# Mutating a nanobody against a HicA family toxin

The target is a type II toxin-antitoxin system HicA family toxin from Candidatus Vogelbacteria.

Target sequence: MSKLPALKPKHAIKILTKLGFTEKRQKGSHKIFENSAGTVFVIAVHGNKELRAGITHELRQVSGLSDDEFLKLLKK

Starting nanobody, numbered sequentially along the chain: QVQLVETGGGLVQPGGSLRLSCAASGFSFRFQPMGWARQVPGKGLEWVSYIGNNGRTYYQDSVKGRFTISRDNAKSTVYLQMNSLKPEDTAVYYCATYIYNLDEDRLKISWGQGTQVTVSS

Co-folded model of the target and the binder:
């Protein structure tokens, strides 16, 4: 069982961009991303603090990749 | 490895109906948009319909009102219900999705093998 690392906002946004997402709007601390197929992904950004637990797993889910494949993506 | 397997094609008379199924595996199906494209004889590949993970649907104009795309996340399956079929709907129909390709460092379309639909008298 692979554990996925916590991400800071800049890193998560980089990955979302590689997966075809763009920021569509912001509501307070929440940045709302969408891809061309209408998939929505939301992150809550509080300065440079790591994002909440579970965000990295949710990113893997929308990537369609396995844990090992997703870890490789994180290093690009 | 991503696998997409289409079934449900066949020969049908004009005005008839068919339901295509696409069984998916090897990726996180419920979070991926799914689509159908077709290869019309003597022409290129064209998009027919797609459905987002949120249930939002899109149809090309020529099939709107006749075709319905749906998905069943529990079965990792996407469907295309085709009603009021016309001879011009004759094509090989392919299931598709976008998956990130690590070697090429980009999103790529993954295709199934296709299923033949023939609409003829």

All structures and effects on binding described here are computational predictions, not measurements.

## The CDR3 loop

Problem: What happens when the binder's CDR3 takes Y100->V and L102->P together?

Solution: Predicted binding is far weaker. In the starting binder, Y100 rests against target K18, L19 and L73, while L102 lies against target E69, K72, L73 and K76 and hydrogen bonds to K76 through its backbone. The candidate has no reliable placement on the target. Valine offers less surface than tyrosine, and proline restricts the backbone, so either mutation could be responsible.

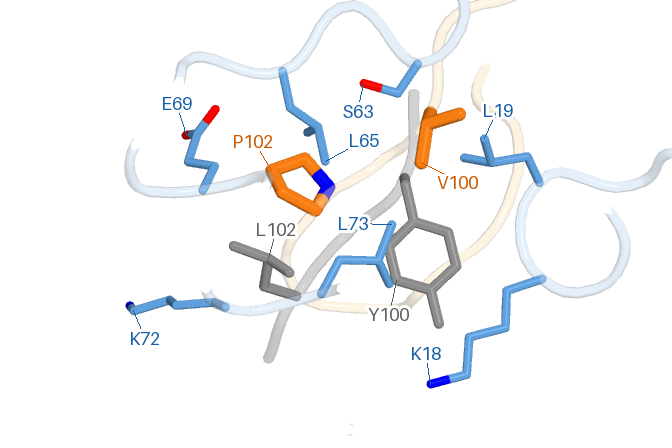
Binder Y100->V and L102->P near target K18, L19, E69, K72 and L73, with old side chains in gray, new ones in orange and target residues in blue. These views use one predicted model apiece and draw its polar contacts as dashes; the discussion ignores those that don't recur across predictions.

Problem: How does the starting design respond to L102->F alone?

Solution: The candidate scores far below it. The leucine's contacts with target E69, K72, L73 and K76 give way to an uncertain binding arrangement. Phenylalanine is also hydrophobic, so the likely difficulty is shape: a broad, rigid ring may not fit where a branched side chain meets the target helix.

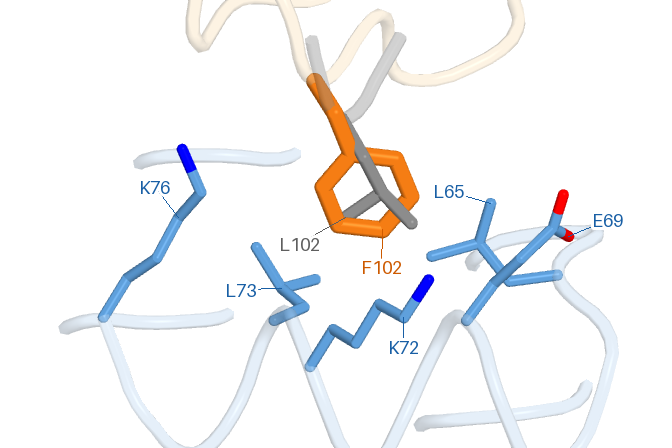
Binder L102->F beside target L65, E69, K72, L73 and K76.

Problem: What does L102->Y, a ring carrying a hydroxyl, do at the same position?

Solution: It is computed to be strongly unfavorable, and the starting design stays. A hydroxyl could in principle hydrogen bond to the charged target residues around the leucine, but no dependable complex emerges. Together with the phenylalanine result, this suggests that the site accommodates aromatic bulk poorly.

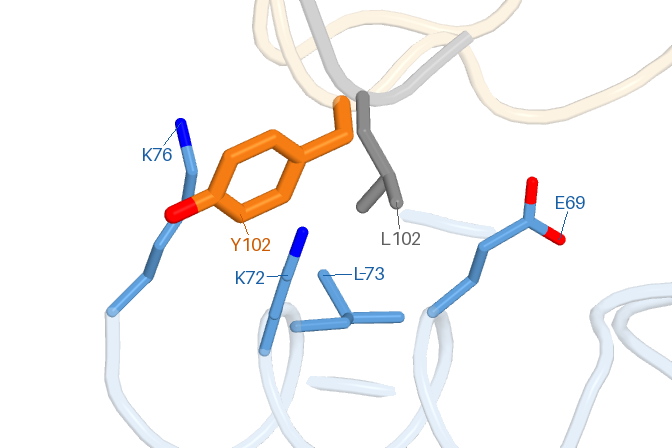
Binder L102->Y beside target E69, K72, L73 and K76.

## CDR1 and the middle of CDR3

Problem: How do the CDR1 mutations S28->D and Q32->I fare as a pair?

Solution: Predicted binding is stronger, and both are carried forward in the best design so far. Binder S28 originally touches target Q61. D28 instead forms a salt bridge with target R60 and sits against target G64, with a hydrogen bond between their backbones. Binder Q32 donates a hydrogen bond to the backbone of target V62, whereas I32 leans on G64.

An acid complements arginine, and glycine's lack of a side chain allows a close approach, so both mutations are plausible contributors. The gain comes even though, in CDR2, binder N53 loosens from target T39 and binder N54 loses its hydrogen bond to the backbone of target G38.

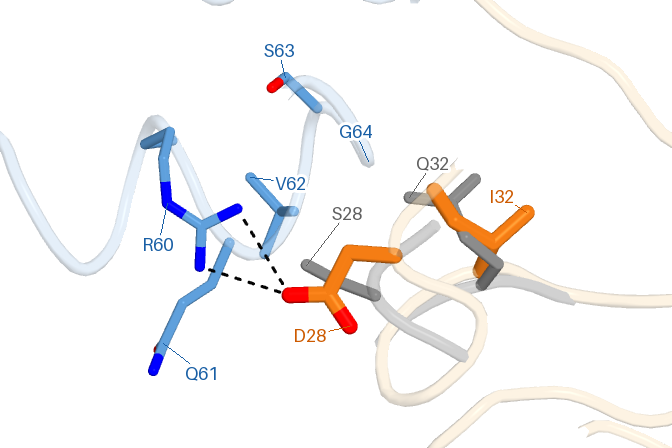
Binder S28->D and Q32->I along the target stretch from R60 to G64.

Problem: Back in CDR3, what follows from removing a side chain with L102->G?

Solution: The candidate underperforms the best design so far by a wide margin in silico. Glycine has nothing to replace the leucine's packing against target E69, K72 and L73, and the binder's position becomes uncertain. Lost nonpolar contact and a more flexible loop may both contribute.

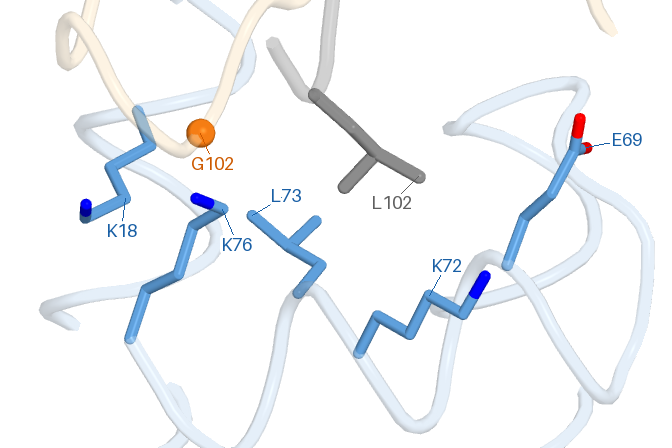
Binder L102->G, laid onto the earlier design's pose, near target E69, K72, L73 and K76.

Problem: What is the effect of trading an aromatic side chain for an aliphatic one with Y100->L?

Solution: Predicted binding is weaker, so tyrosine stays. L100 reaches the same target residues, K18, L19 and L73, but its neighbors shift. Binder L102 loses target K72, and binder D105 packs against target K18 instead of K76. The flat ring probably covers this patch more fully and may help position the rest of the loop.

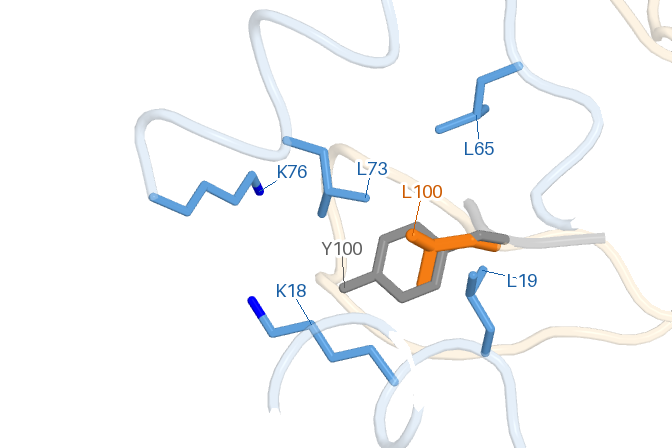
Binder Y100->L among target K18, L19, L65, L73 and K76.

## CDR2 and the neighboring loops

Problem: Does adding a side chain to CDR2 with G52->T change the prediction?

Solution: The candidate scores about level with the best design so far and is not kept. Binder G52 has no consistent contact with the target, and T52 only grazes target A37. There seems to be room for threonine, but little for it to engage.

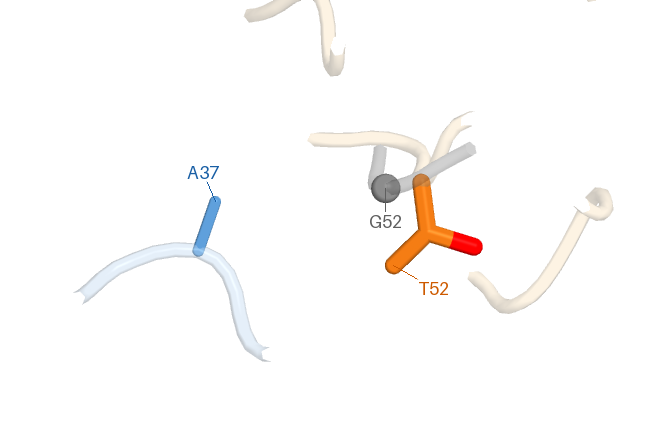
Binder G52->T near target A37.

Problem: How does the CDR1 mutation D28->P affect the design?

Solution: It is computed to be unfavorable. Proline still lies against target G64, but the salt bridge to target R60 and the backbone hydrogen bond with G64 are gone, which fits its lack of both a charge and a backbone NH. Other changes apparently fail to compensate: binder Y50 hydrogen bonds to the backbone of target S36, binder R56 pairs with target E34, and binder R30 no longer sits near the like charge of R60.

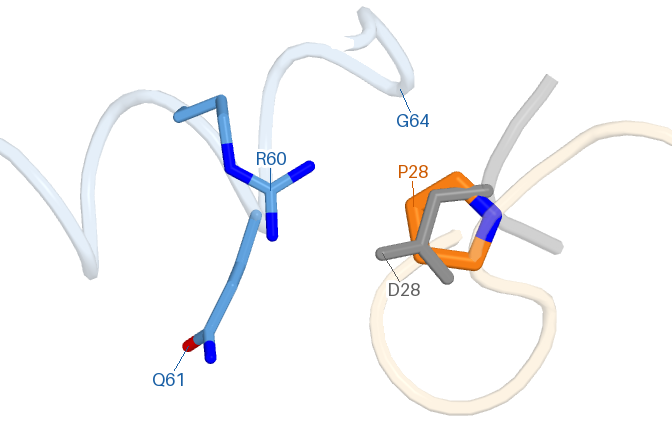
Binder D28->P beside target R60, Q61 and G64.

Problem: What results from combining Y50->H in CDR2 with Y100->N in CDR3?

Solution: This candidate scores far below the best design so far. Beforehand, binder Y50 touches target A37 and binder Y100 covers target K18, L19 and L73. Afterward, the complex cannot be modelled with confidence. A small polar asparagine looks ill suited to a leucine-rich patch, although the histidine may share the blame.

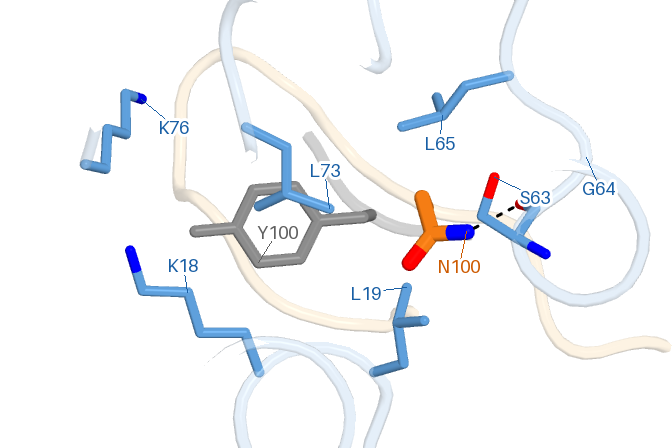
Binder Y100->N with target residues including K18, L19, L65 and L73.

Problem: What happens when D105->S removes a negative charge from CDR3?

Solution: The candidate underperforms in silico. Binder D105 forms a salt bridge with target K18 and rests against target K76, while serine keeps no lasting contact. A new contact between binder I99 and target G64 does not make up the difference. The acid probably matters because it complements these lysines.

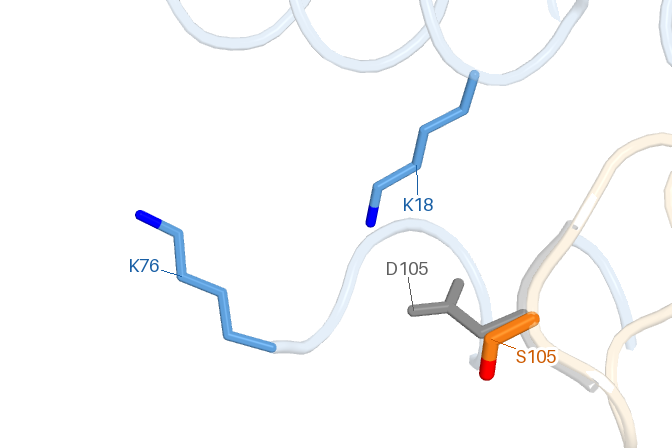
Binder D105->S near target K18 and K76.

Problem: Where does the design stand with D28->S in CDR1 and N53->D in CDR2?

Solution: Predicted binding is essentially unchanged, and neither mutation is adopted. Binder S28 gives up the salt bridge to target R60 but, unlike proline, keeps the backbone hydrogen bond with target G64 as well as the packing. Binder R30 is also no longer close to R60. In CDR2, D53 hydrogen bonds to target T39, which N53 only brushes. The salt bridge may be dispensable, or these other changes may offset its loss.

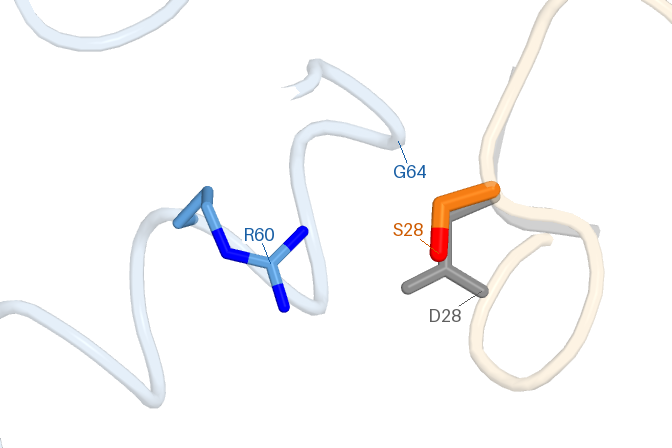
Binder D28->S beside target R60 and G64.

Problem: How does CDR3 respond to the acid introduced by Y100->D?

Solution: Predicted binding is much weaker. The tyrosine's packing on target K18, L19 and L73 is replaced by no trustworthy binding mode. Although K18 could offer a charge partner, aspartate is short and costly to bury beside leucines. As with the other replacements here, the result suggests a need for broad nonpolar surface.

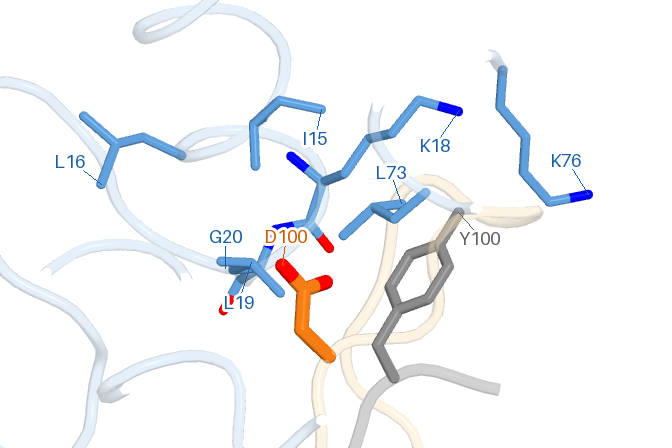
Binder Y100->D, laid onto the earlier design's pose, near target K18, L19, L73 and K76.

## Position 31 and the C-terminal side of CDR3

Problem: What comes of pairing F31->Y in CDR1 with L107->A in CDR3?

Solution: The pair is computed to be roughly neutral and is not carried forward. Either ring at binder position 31 lies against target Q61. Binder A107 keeps the leucine's contact with target L19 and adds a hydrogen bond between its backbone and that of target K18. Binder Y98, Y100 and D105 gain packing on target G20, L65 and K18, respectively. The loop may settle closer and so compensate for the smaller side chain.

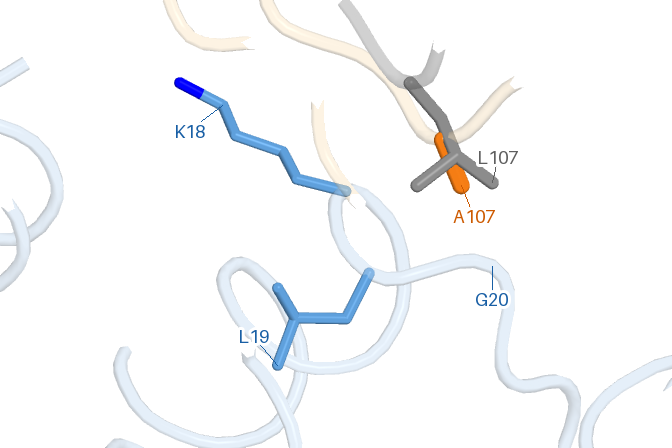
Binder L107->A beside target K18, L19 and G20.

Problem: What does L107->Y do on its own?

Solution: The candidate outperforms the best design so far in silico and takes its place. Where the leucine touches only target L19, Y107 also reaches target G20 and N35 and hydrogen bonds to N35. Binder Y98 now meets target S36 and A37, and binder Y100 adds target L65, though binder L102 loses its backbone hydrogen bond to target K76. Tyrosine seems to suit a site that offers nonpolar surface for a ring and a polar partner just beyond it.

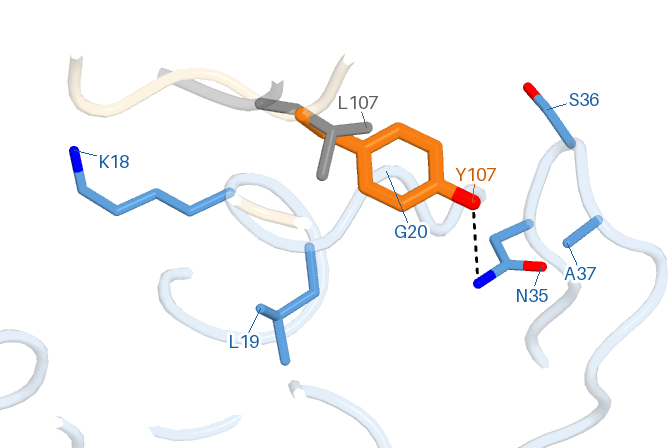
Binder L107->Y among target L19, G20, N35, S36 and A37.

Problem: From this new base, what is the effect of Y107->D?

Solution: It is computed to be highly unfavorable. Binder D107 still touches target L19 and G20 and gains a backbone hydrogen bond with target K18, but it loses N35. Binder Y98 also parts from target S36 and A37. Binder L102 regains its bond to target K76 and binder D105 packs on K18, without rescuing the candidate. Since alanine is tolerated in an earlier pair, the cost may come from placing a charge beside L19 as well as from the shorter reach.

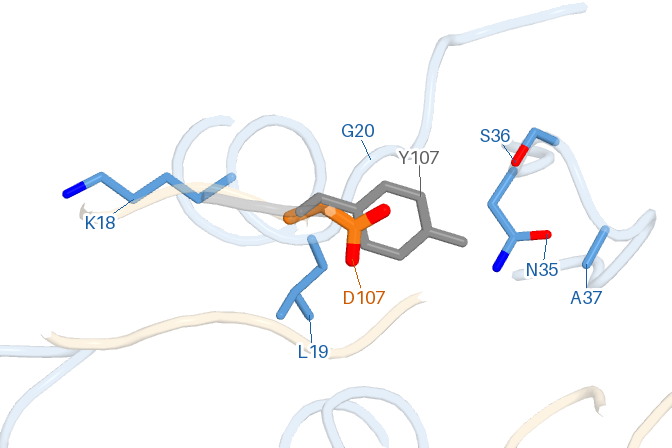
Binder Y107->D among target K18, L19, G20 and N35.

Problem: How do F31->V in CDR1 and Y107->W in CDR3 perform together?

Solution: They score far below the best design so far. Binder F31 previously meets target Q61, and binder Y107 meets target L19, G20 and N35, but the candidate finds no convincing position. Tryptophan is bulkier than tyrosine and lacks its hydroxyl, while valine may be too short to reach Q61. Their effects cannot be separated here.

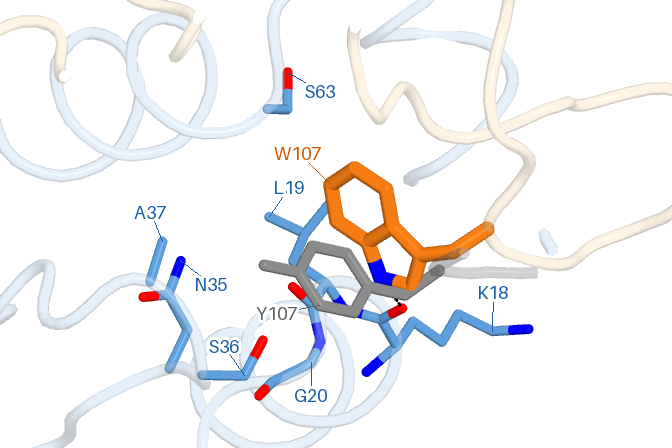
Binder Y107->W with target residues including L19, G20, N35 and S63.

Problem: What happens when D105->L puts a hydrophobic side chain in place of the CDR3 acid?

Solution: Predicted binding is far weaker, and aspartate stays. Leucine keeps the contact with target K76 but cannot form the salt bridge to target K18. Binder Y98 loses target S36 and A37, and target L65 touches binder L102 instead of Y100. Both serine and leucine underperform here, which points to the negative charge as the useful feature.

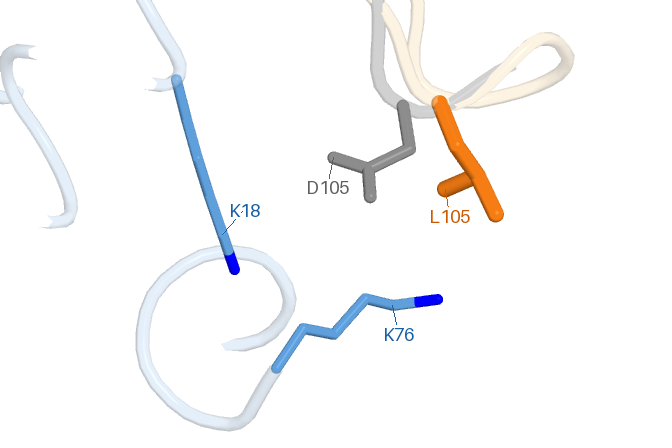
Binder D105->L near target K18 and K76.

## The whole interface

The best design overall carries S28->D, Q32->I and L107->Y, and its predicted binding is far stronger than that of the starting design, with a confidently modelled interface.

Final sequence: QVQLVETGGGLVQPGGSLRLSCAASGFDFRFIPMGWARQVPGKGLEWVSYIGNNGRTYYQDSVKGRFTISRDNAKSTVYLQMNSLKPEDTAVYYCATYIYNLDEDRYKISWGQGTQVTVSS

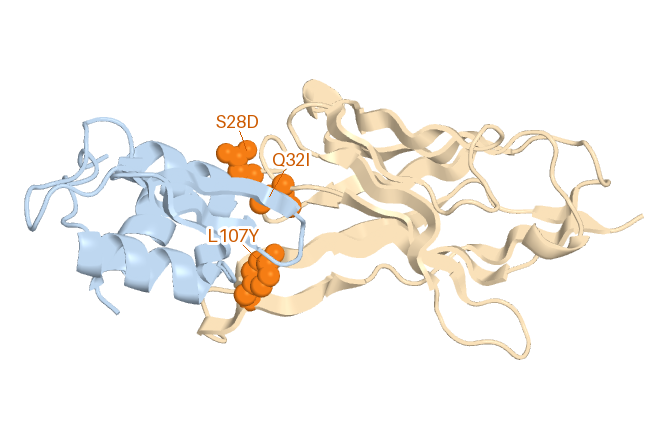
The final complex, with the target in pale blue, the binder in pale orange and the side chains from S28->D, Q32->I and L107->Y as orange spheres.

Against this target, the predictions favor a CDR3 that combines well-fitted packing with specific polar contacts. That means a broad ring at binder position 100 over target K18, L19, L65 and L73, leucine at 102 against target E69, K72 and L73, and an acid at 105 for target K18. At 107 they favor tyrosine, which spans target L19 and G20 and hydrogen bonds to N35.

In CDR1, the favored combination is D28 with I32, next to target R60 and G64. Keeping the backbone hydrogen bond from position 28 to G64 appears useful, while the separate value of the salt bridge is unresolved. None of the candidates with a CDR2 mutation brings a computed gain.

The predictions argue against proline at binder position 28, smaller or charged replacements at 100, aromatic rings or glycine at 102, loss of the charge at 105, and aspartate at 107.